A minibinder for an alcohol dehydrogenase-like domain

The target is an alcohol dehydrogenase-like C-terminal domain-containing protein from Moraxellaceae, of which this sequence may be a single domain.

Target sequence: MITAASSSVGLAAIQIAEAAGAKVIASTQTIEKKQRLLDLGVKDVIASEDEPDLYEALVLRLGGEHLDVAFDAVGGPHIEQIAKAMSVAGTMVMHGALSPENTPFPLKIALRKSLTMRGFLFLEVLHDPVLRGASQTIYSEQYRCRISSSSDRPLL

The binder is a 93-residue miniprotein with three helices.

Starting binder sequence: MSRRSRRRRRRRRRRALEILLVIVRYPISEARASGHPFNPDTPGVIRLLEKALENWDEVKEILRRKGFSPEDIEGAKELVERVAEKLKERARS

Predicted starting complex, target first:
């Protein structure tokens, strides 16, 4: 599954996953964005505007199968719905936090299915001398926040 | 093919796909910071994968710090190479 699928990252991830031989289920917010993905040839698209029950929308497209990998940039409460649709030993890659809401951990589902939930933040900008100069001020401030508070996370 | 062998192969493919999807973000972040718009068409995605391969030593170090094993990282490189070649073949037709 690929969320925020109309983004540049989402569109790239869809093409890569399809070329790797994966069945892709894409999600986006609006019917307009869904139609755009369908017009690009994406076969399975969910718009939250049209299908607000994400679990039921996934089940309809899965045809009795389960999600092996979820590539999620949104976070928030829909994480539980994704987890419900995941296969045993499935992996959720959390690479963004577009939702302003808290992300409850789906504890019982994760235990039952032995899920892997992996946070991932690409920090390569901090190691590039050219890009480091532009972003060092912002990143250094975020790091100072994280060191002074155990609840803070490094963000870019 | 045994159940144990099928389960191990499914796990390897899942891990390689996980890594592949994660490395998608590396070249997009670089392009954005350089002021170059990333175009997610097929040629754009090919350039994205080629940049990851050109900088693989850096990508590998990032993945190692994130806790990926050398075997998983090597499997992911092989998948990136195959996916890039498949997309190039698609672009020629």
């Amino acid at each position: 599954m690929i969320t925020a699928a109309s983004s540049s990252v989402g569109l790239a991830a869809i093409q890569i996953a399809e070329a790797a031989g994966a069945k892709v289920i894409a999600s986006t917010q609006t019917i307009e964005k869904k139609q755009r993905l369908l017009d690009l040839g994406v076969k399975d698209v969910i718009a939250s505007e049209d299908e607000p029950d994400l679990y039921e929308a996934l089940v309809l497209r899965l045809g009795g199968e389960h999600l092996d990998v979820a590539f999620d940039a949104v976070g928030g409460p829909h994480i539980e719905q994704i987890a419900k649709a995941m296969s045993v030993a499935g992996t959720m890659v959390m690479h963004g936090a577009l939702s302003p809401e808290n992300t409850p951990f789906p504890l019982k589902i994760a235990l039952r299915k032995s899920l892997t939930m992996r946070g991932f933040l690409f920090l390569e900008v901090l190691h590039d001398p050219v890009l480091r100069g532009a972003s060092q001020t912002i990143y250094s401030e975020q790091y100072r926040c994280r060191i002074s508070s155990s609840s803070d996370r490094p963000l870019l | 093919m045994s159940r144990r062998s099928r389960r191990r192969r499914r796990r390897r493919r899942r891990r390689a796909l996980e890594i592949l999807l994660v490395i998608v973000r590396y070249p997009i972040s670089e392009a954005r910071a350089s002021g170059h718009p990333f175009n997610p068409d097929t040629p754009g995605v090919i350039r994205l994968l080629e940049k990851a391969l050109e900088n693989w030593d850096e990508v590998k170090e990032i993945l190692r710090r994130k806790g990926f094993s050398p075997e998983d990282i090597e499997g992911a490189k092989e998948l990136v190479e195959r996916v890039a070649e498949k997309l190039k073949e698609r672009a020629r037709s």

The target's site combines a largely nonpolar helix running from S8 to A20, strands bearing V69, F71 and V93, and the aromatic pair F120 and F122. Target D68, H95 and R118 offer polar partners. All structures and effects on binding described here come from a prediction model, not from experiment. Each mutant is made from the incumbent, the best design so far, and compared with it.

1. R10K scores level with the incumbent, the starting design, and is not kept. Lysine at this position in binder helix 1 forms the same salt bridge to target D68 as arginine, so either positive side chain appears to serve.

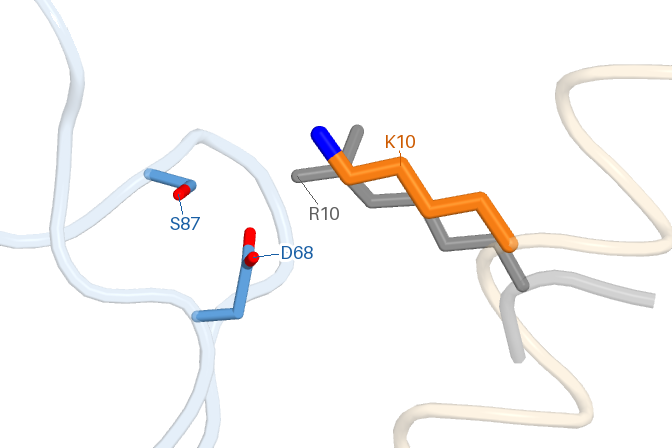
R10K is shown with target D68 and S87, with the old side chain in gray, the new one in orange and target residues in blue. Each close-up shows one of several predicted models, with close polar atoms joined by dashes; some don't hold up in repeat predictions, and the text doesn't count them.

2. L48I is computed to be neutral and is set aside. The leucine in binder helix 2 only grazes target A12, whereas isoleucine meets target I138 in a shifted pose. Binder R47 gains a salt bridge to target E141 and binder I62 leaves target F122, with no net benefit.

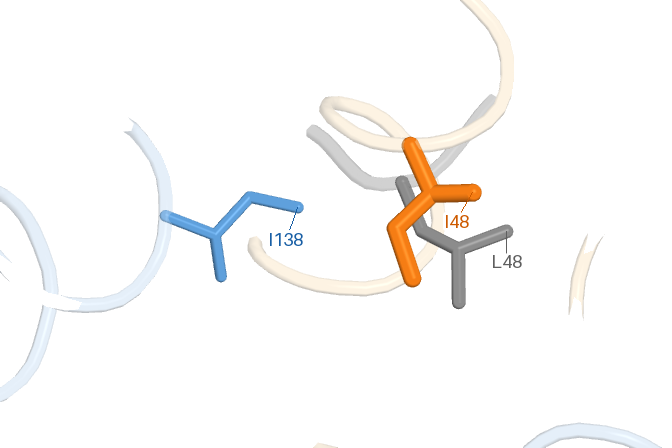
L48I is shown with target I138, the old binder laid onto the new pose.

3. V22W, R65S and K66V together leave the prediction about where it was, and the incumbent stays. In binder helix 1, tryptophan rests on target F120 as valine did. In helix 2, position 65 has no steady partner before or after. V66 keeps the backbone hydrogen bond to target R118 but gives up the lysine's contacts with target F120 and L121. The pose shifts and binder R25 reaches target F120, perhaps in compensation.

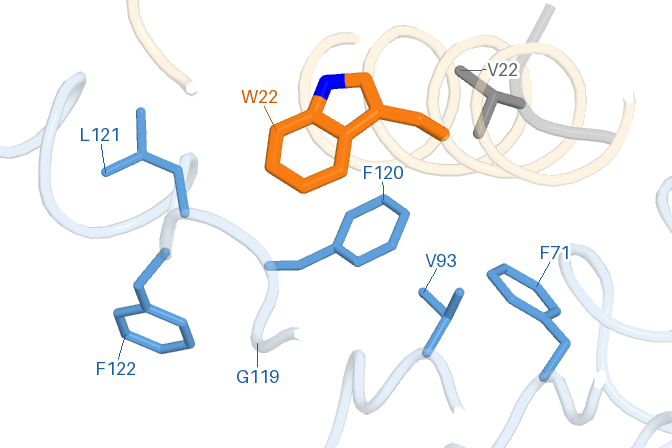
V22W is shown with target F71, V93 and G119 through F122.

4. L21K scores far below the incumbent and is rejected. The leucine in binder helix 1 lies against target A13 and F71, a nonpolar patch between helix and strand. Lysine lies instead against target H95 and F120, the pose shifts, and binder R25 loses its hydrogen bond to target H95. The likely cause is that the patch offers nothing to repay the cost of burying a charge, so the lysine turns away.

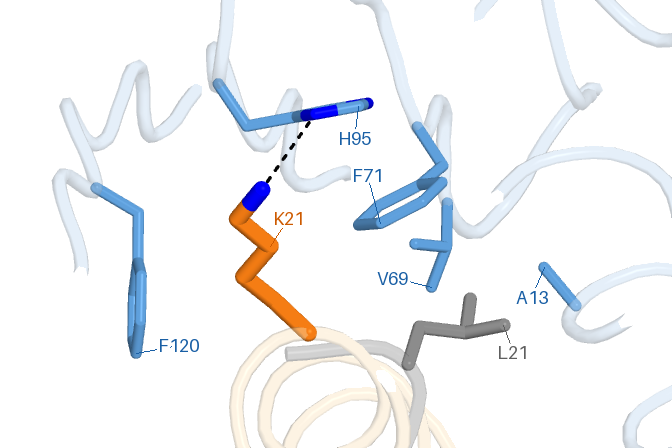
L21K is shown with target A13, V69, F71, H95 and F120.

5. R65S on its own makes no appreciable difference to the prediction and is dropped. Neither side chain at this helix 2 position holds a steady contact with the target. The pose moves and binder R25 picks up target F122, but position 65 seems to contribute little.

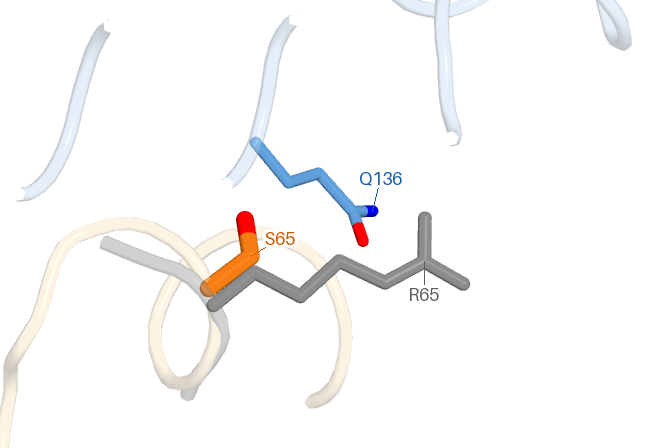
R65S is shown with target Q136, the old binder laid onto the new pose.

6. R14Y, I28W and L87M come out even with the incumbent, which stands. In binder helix 1, tyrosine replaces the salt bridge to target D68 with a hydrogen bond and loses target A89 and G90. The loop tryptophan covers target S8 as well as V9, and methionine in helix 3 takes over the leucine's contact with target A19. These positions tolerate large uncharged residues as a set, in a shifted pose.

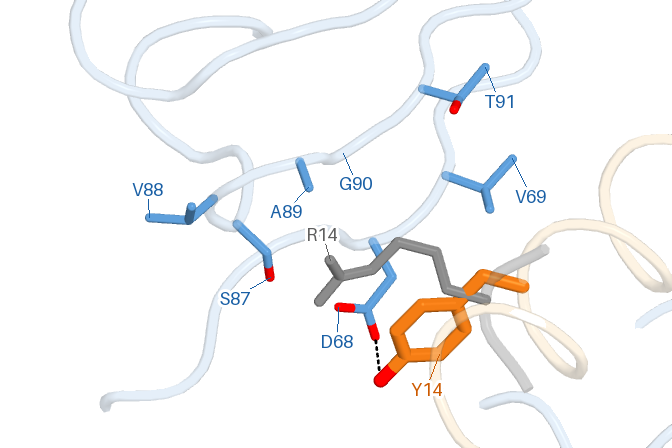
R14Y is shown with target D68, V69 and S87 through T91.

7. F68Y is computed to be favorable and becomes the incumbent. The phenylalanine, in the binder loop after helix 2, lies against target R118. Tyrosine keeps that contact, adds a hydrogen bond to the same arginine and also reaches target F120. The hydroxyl probably explains the gain, giving the ring a polar partner without sacrificing its flat surface. The mutant advances even though binder R10 loses its salt bridge to target D68.

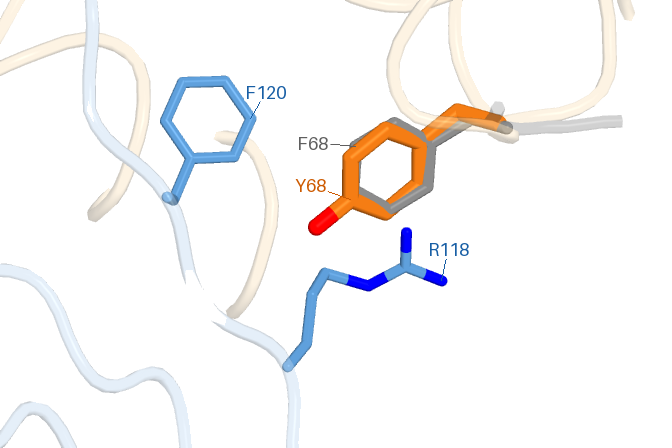
F68Y is shown with target R118 and F120.

8. T42L, I62N and K66V, all in binder helix 2, score alongside the new incumbent and are not adopted. Leucine loses the threonine's hydrogen bond to target Q15, and asparagine meets target V125 where isoleucine met F122. Valine again leaves target F120 while retaining the backbone bond to target R118. Binder R10 regains target D68 and binder L79 reaches target A20, which may offset the losses.

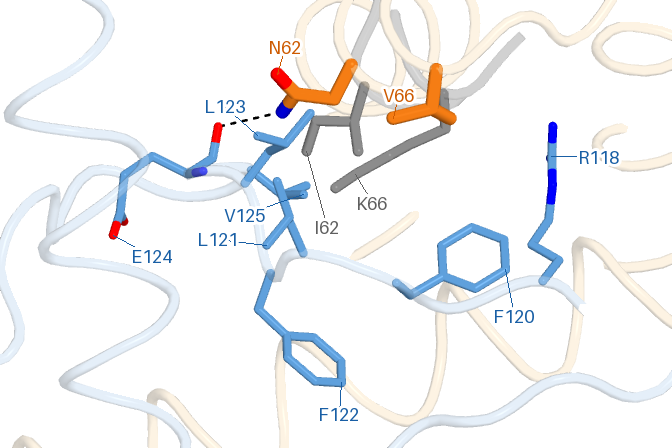
K66V and I62N are shown with target R118 and F120 through V125.

9. S29H is expected neither to help nor to hurt, so serine remains. This binder loop residue only brushes target F122, L123 and L126, and histidine finds no steady partner. There appears to be little here to lose.

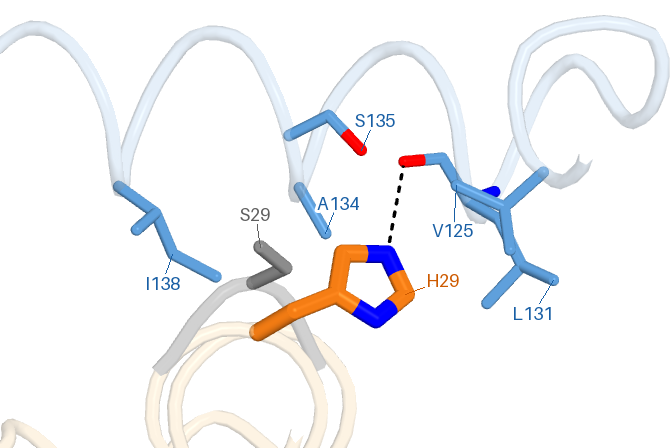
S29H is shown with target V125, L131, A134, S135 and I138, the old binder laid onto the new pose.

10. R14A ties with the incumbent in the prediction and is not carried forward. Alanine still touches target D68 but cannot make the arginine's salt bridge to it, or its hydrogen bonds to target S87 and V88. In the shifted pose, binder R10 pairs with target D68 instead. Together with the tyrosine in mutant 6, this suggests that the polar network of binder R14 is dispensable.

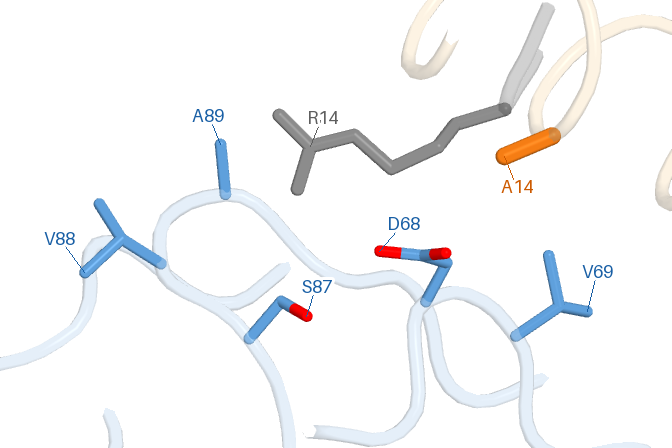
R14A is shown with target D68, V69, S87, V88 and A89.

11. I28N, L49Q and V83I come out far behind in the prediction and are discarded. Asparagine in the binder loop still touches target V9, and glutamine in helix 2 still touches target I16, but each puts a polar amide against a hydrocarbon side chain. Isoleucine in helix 3 keeps target A19 and A20 and loses I16 as the pose shifts. Poorer nonpolar cover of the target helix is a plausible cause, though no single mutation can be blamed.

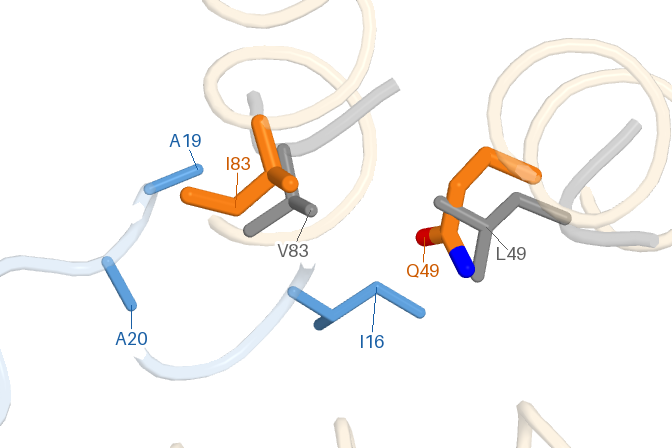
V83I and L49Q are shown with target I16, A19 and A20.

12. S29Q, A31L and K66T have no clear computed effect, and the incumbent holds. In the binder loop, glutamine reaches target L123 and E124 and hydrogen-bonds to the E124 backbone, while position 31 stays out of steady contact. The pose shifts, and T66 leaves target F120 but keeps the bond to target R118. That bond uses the binder's backbone, which would explain why it survives with lysine, valine or threonine.

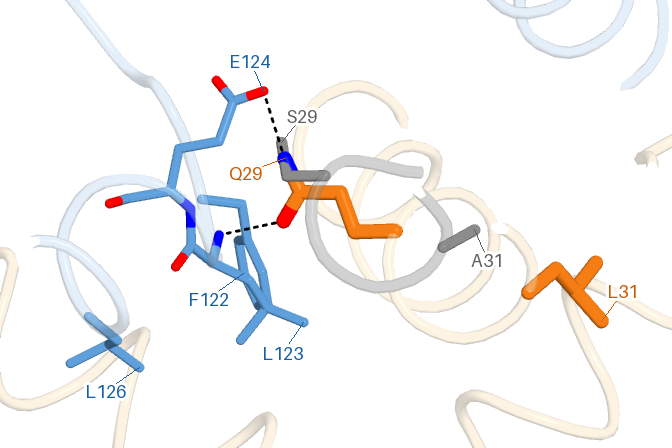
S29Q and A31L are shown with target F122, L123, E124 and L126.

13. E58A scores about the same as the incumbent and is passed over. The glutamate in binder helix 2 has no steady partner, whereas alanine meets target V130 and L131 in a shifted pose. Binder F38 meanwhile loses target S8 and A12, so contact seems to be redistributed more than improved.

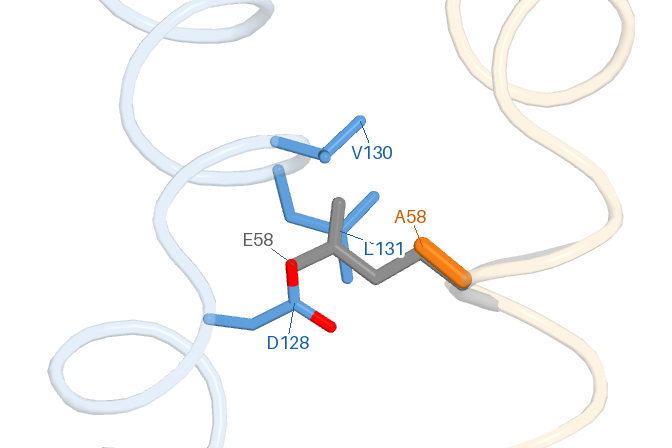
E58A is shown with target D128, V130 and L131, the old binder laid onto the new pose.

14. R32F, S34F and L87S are computed to be strongly unfavorable and are not kept. The phenylalanines replace binder loop residues that had no steady contact, and only skim target V9 and Q136. Serine in helix 3 hardly reaches target A19, which leucine covered. The pose shifts, and binder F38 and P40 both leave target S8. The tolerance of methionine in mutant 6 fits a need for nonpolar bulk at position 87, but a disturbed loop could equally be responsible.

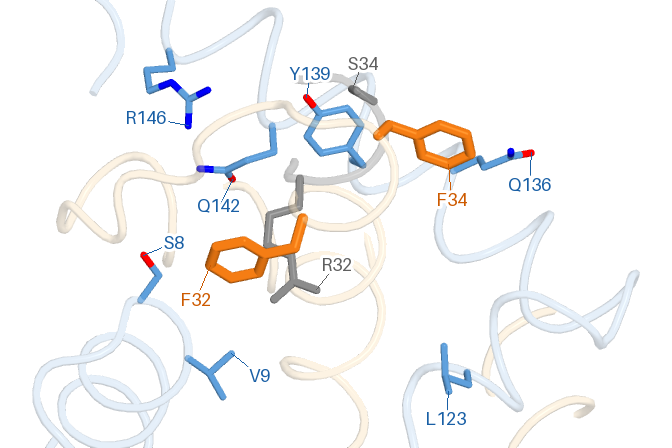
R32F and S34F are shown with target S8, V9, L123, Q136, Y139, Q142 and R146.

15. L21I, V22F and G35H are expected to hurt, and the incumbent is retained. In binder helix 1, isoleucine keeps target F71 but loses A13, and phenylalanine touches only target F120 where valine also met V93 and F122. Loop position 35 has no steady contact either way, and the pose shifts. Both replacements of binder L21 lose target A13, hinting that leucine's shape matters, although the accompanying mutations here leave that unproven.

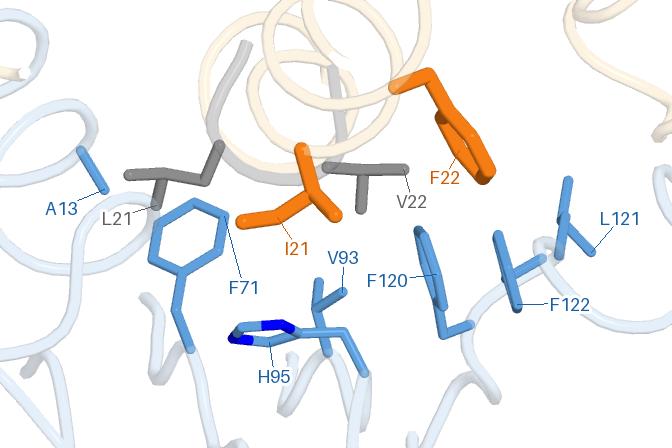
L21I and V22F are shown with target A13, F71, V93, H95 and F120 through F122.

16. R15M, R25E and L48R come out ahead in the prediction, and this mutant becomes the incumbent. Methionine in binder helix 1 has no steady contact, but it removes a positive charge that sat close to target R118. E25, in the same helix, keeps the contact with target V9 and a hydrogen bond to H95, and adds F122. In helix 2, R48 gives up the leucine's marginal touch on target A12 and I16. The pose shifts, bringing binder V24 onto those two residues, while binder R14 loses its salt bridge to target D68. Reduced repulsion and better seating of helix 1 may both contribute, but the gain belongs to the three mutations jointly.

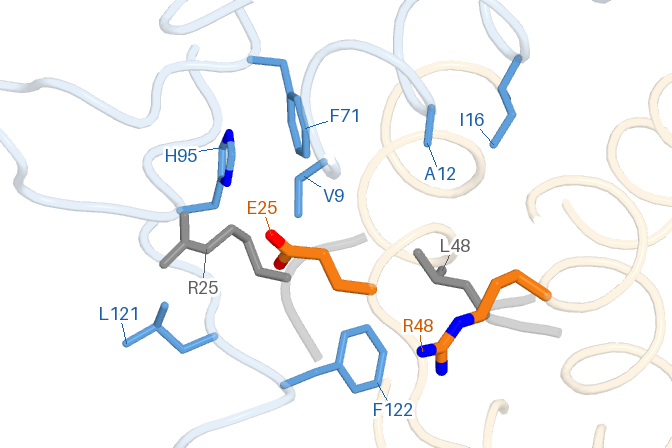
R25E and L48R are shown with target V9, A12, I16, F71, H95, L121 and F122.

17. E30W is computed to be neutral against the new incumbent and is left out. Neither residue at this binder loop position makes a steady contact with the target. A large aromatic side chain apparently adds nothing without a surface to settle on.

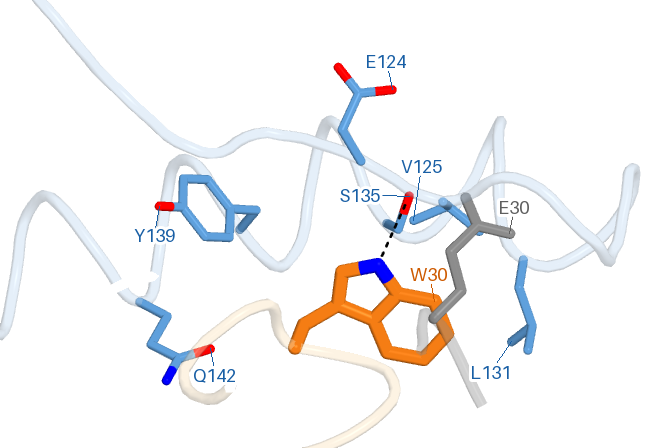
E30W is shown with target E124, V125, L131, S135, Y139 and Q142, the old binder laid onto the new pose.

18. S29H, S34N and I62Y score far below the incumbent and are rejected. In the binder loop, histidine just grazes target F122 and position 34 remains without a steady partner. In helix 2, tyrosine lies on target F120 where isoleucine lay on F122. The pose shifts, binder L63 loses target F120, and binder K66 loses its hydrogen bond to target L121. S29H was neutral on an earlier incumbent, and the smaller N62 was tolerated in mutant 8, so crowding by tyrosine is a reasonable suspicion. An effect of S34N cannot be excluded.

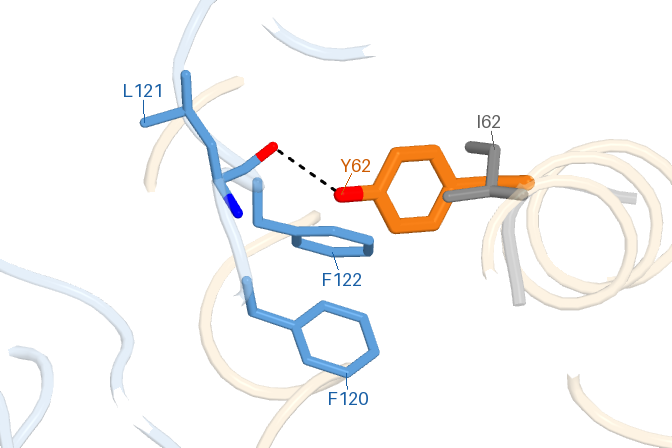
I62Y is shown with target F120, L121 and F122.

The best design overall is mutant 16, which carries F68Y, R15M, R25E and L48R. It scores above the starting design, and its interface is predicted with confidence.

Final binder sequence: MSRRSRRRRRRRRRMALEILLVIVEYPISEARASGHPFNPDTPGVIRRLEKALENWDEVKEILRRKGYSPEDIEGAKELVERVAEKLKERARS

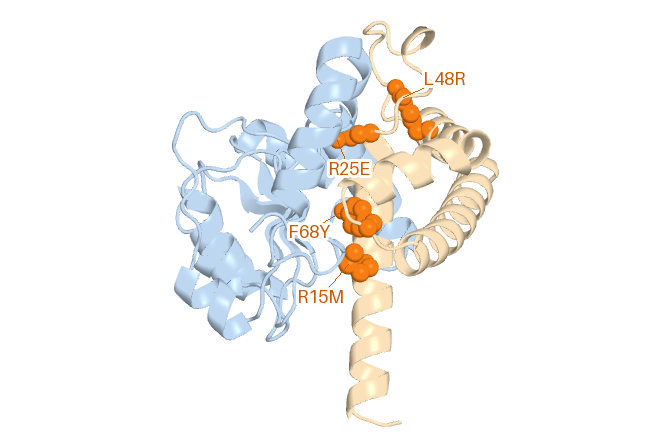
The final complex is shown with the target in pale blue, the binder in pale orange and the side chains that differ from the start as orange spheres.

For this target, the predictions favor a nonpolar center with matched polar contacts around it. Binder L21 on target A13 and F71 is the clearest requirement. Binder L20, V24, V45, L49, V83 and L87 supply aliphatic cover for the target helix from A12 to A20, while binder V22, I62 and L63 lie against target F120 and F122. Several of these are never varied alone, so their roles are inferred from the modelled contacts.

Around target R118, the predictions favor tyrosine at binder position 68, able both to pack and to hydrogen-bond. The best design also pairs that arginine with binder E18 and the backbone of position 66, leaves position 15 uncharged, and offers binder E25 to target H95. Binder positions 10, 14, 29, 30, 58 and 65 accept the substitutions tried, without benefit.

The predictions argue most directly against a positive charge at binder position 21. More tentatively, they disfavor polar residues at positions 28, 49 and 87, a bulky ring at 62, and paired aromatics at 32 and 34. New contacts at the fringe of the site do not by themselves improve predicted binding.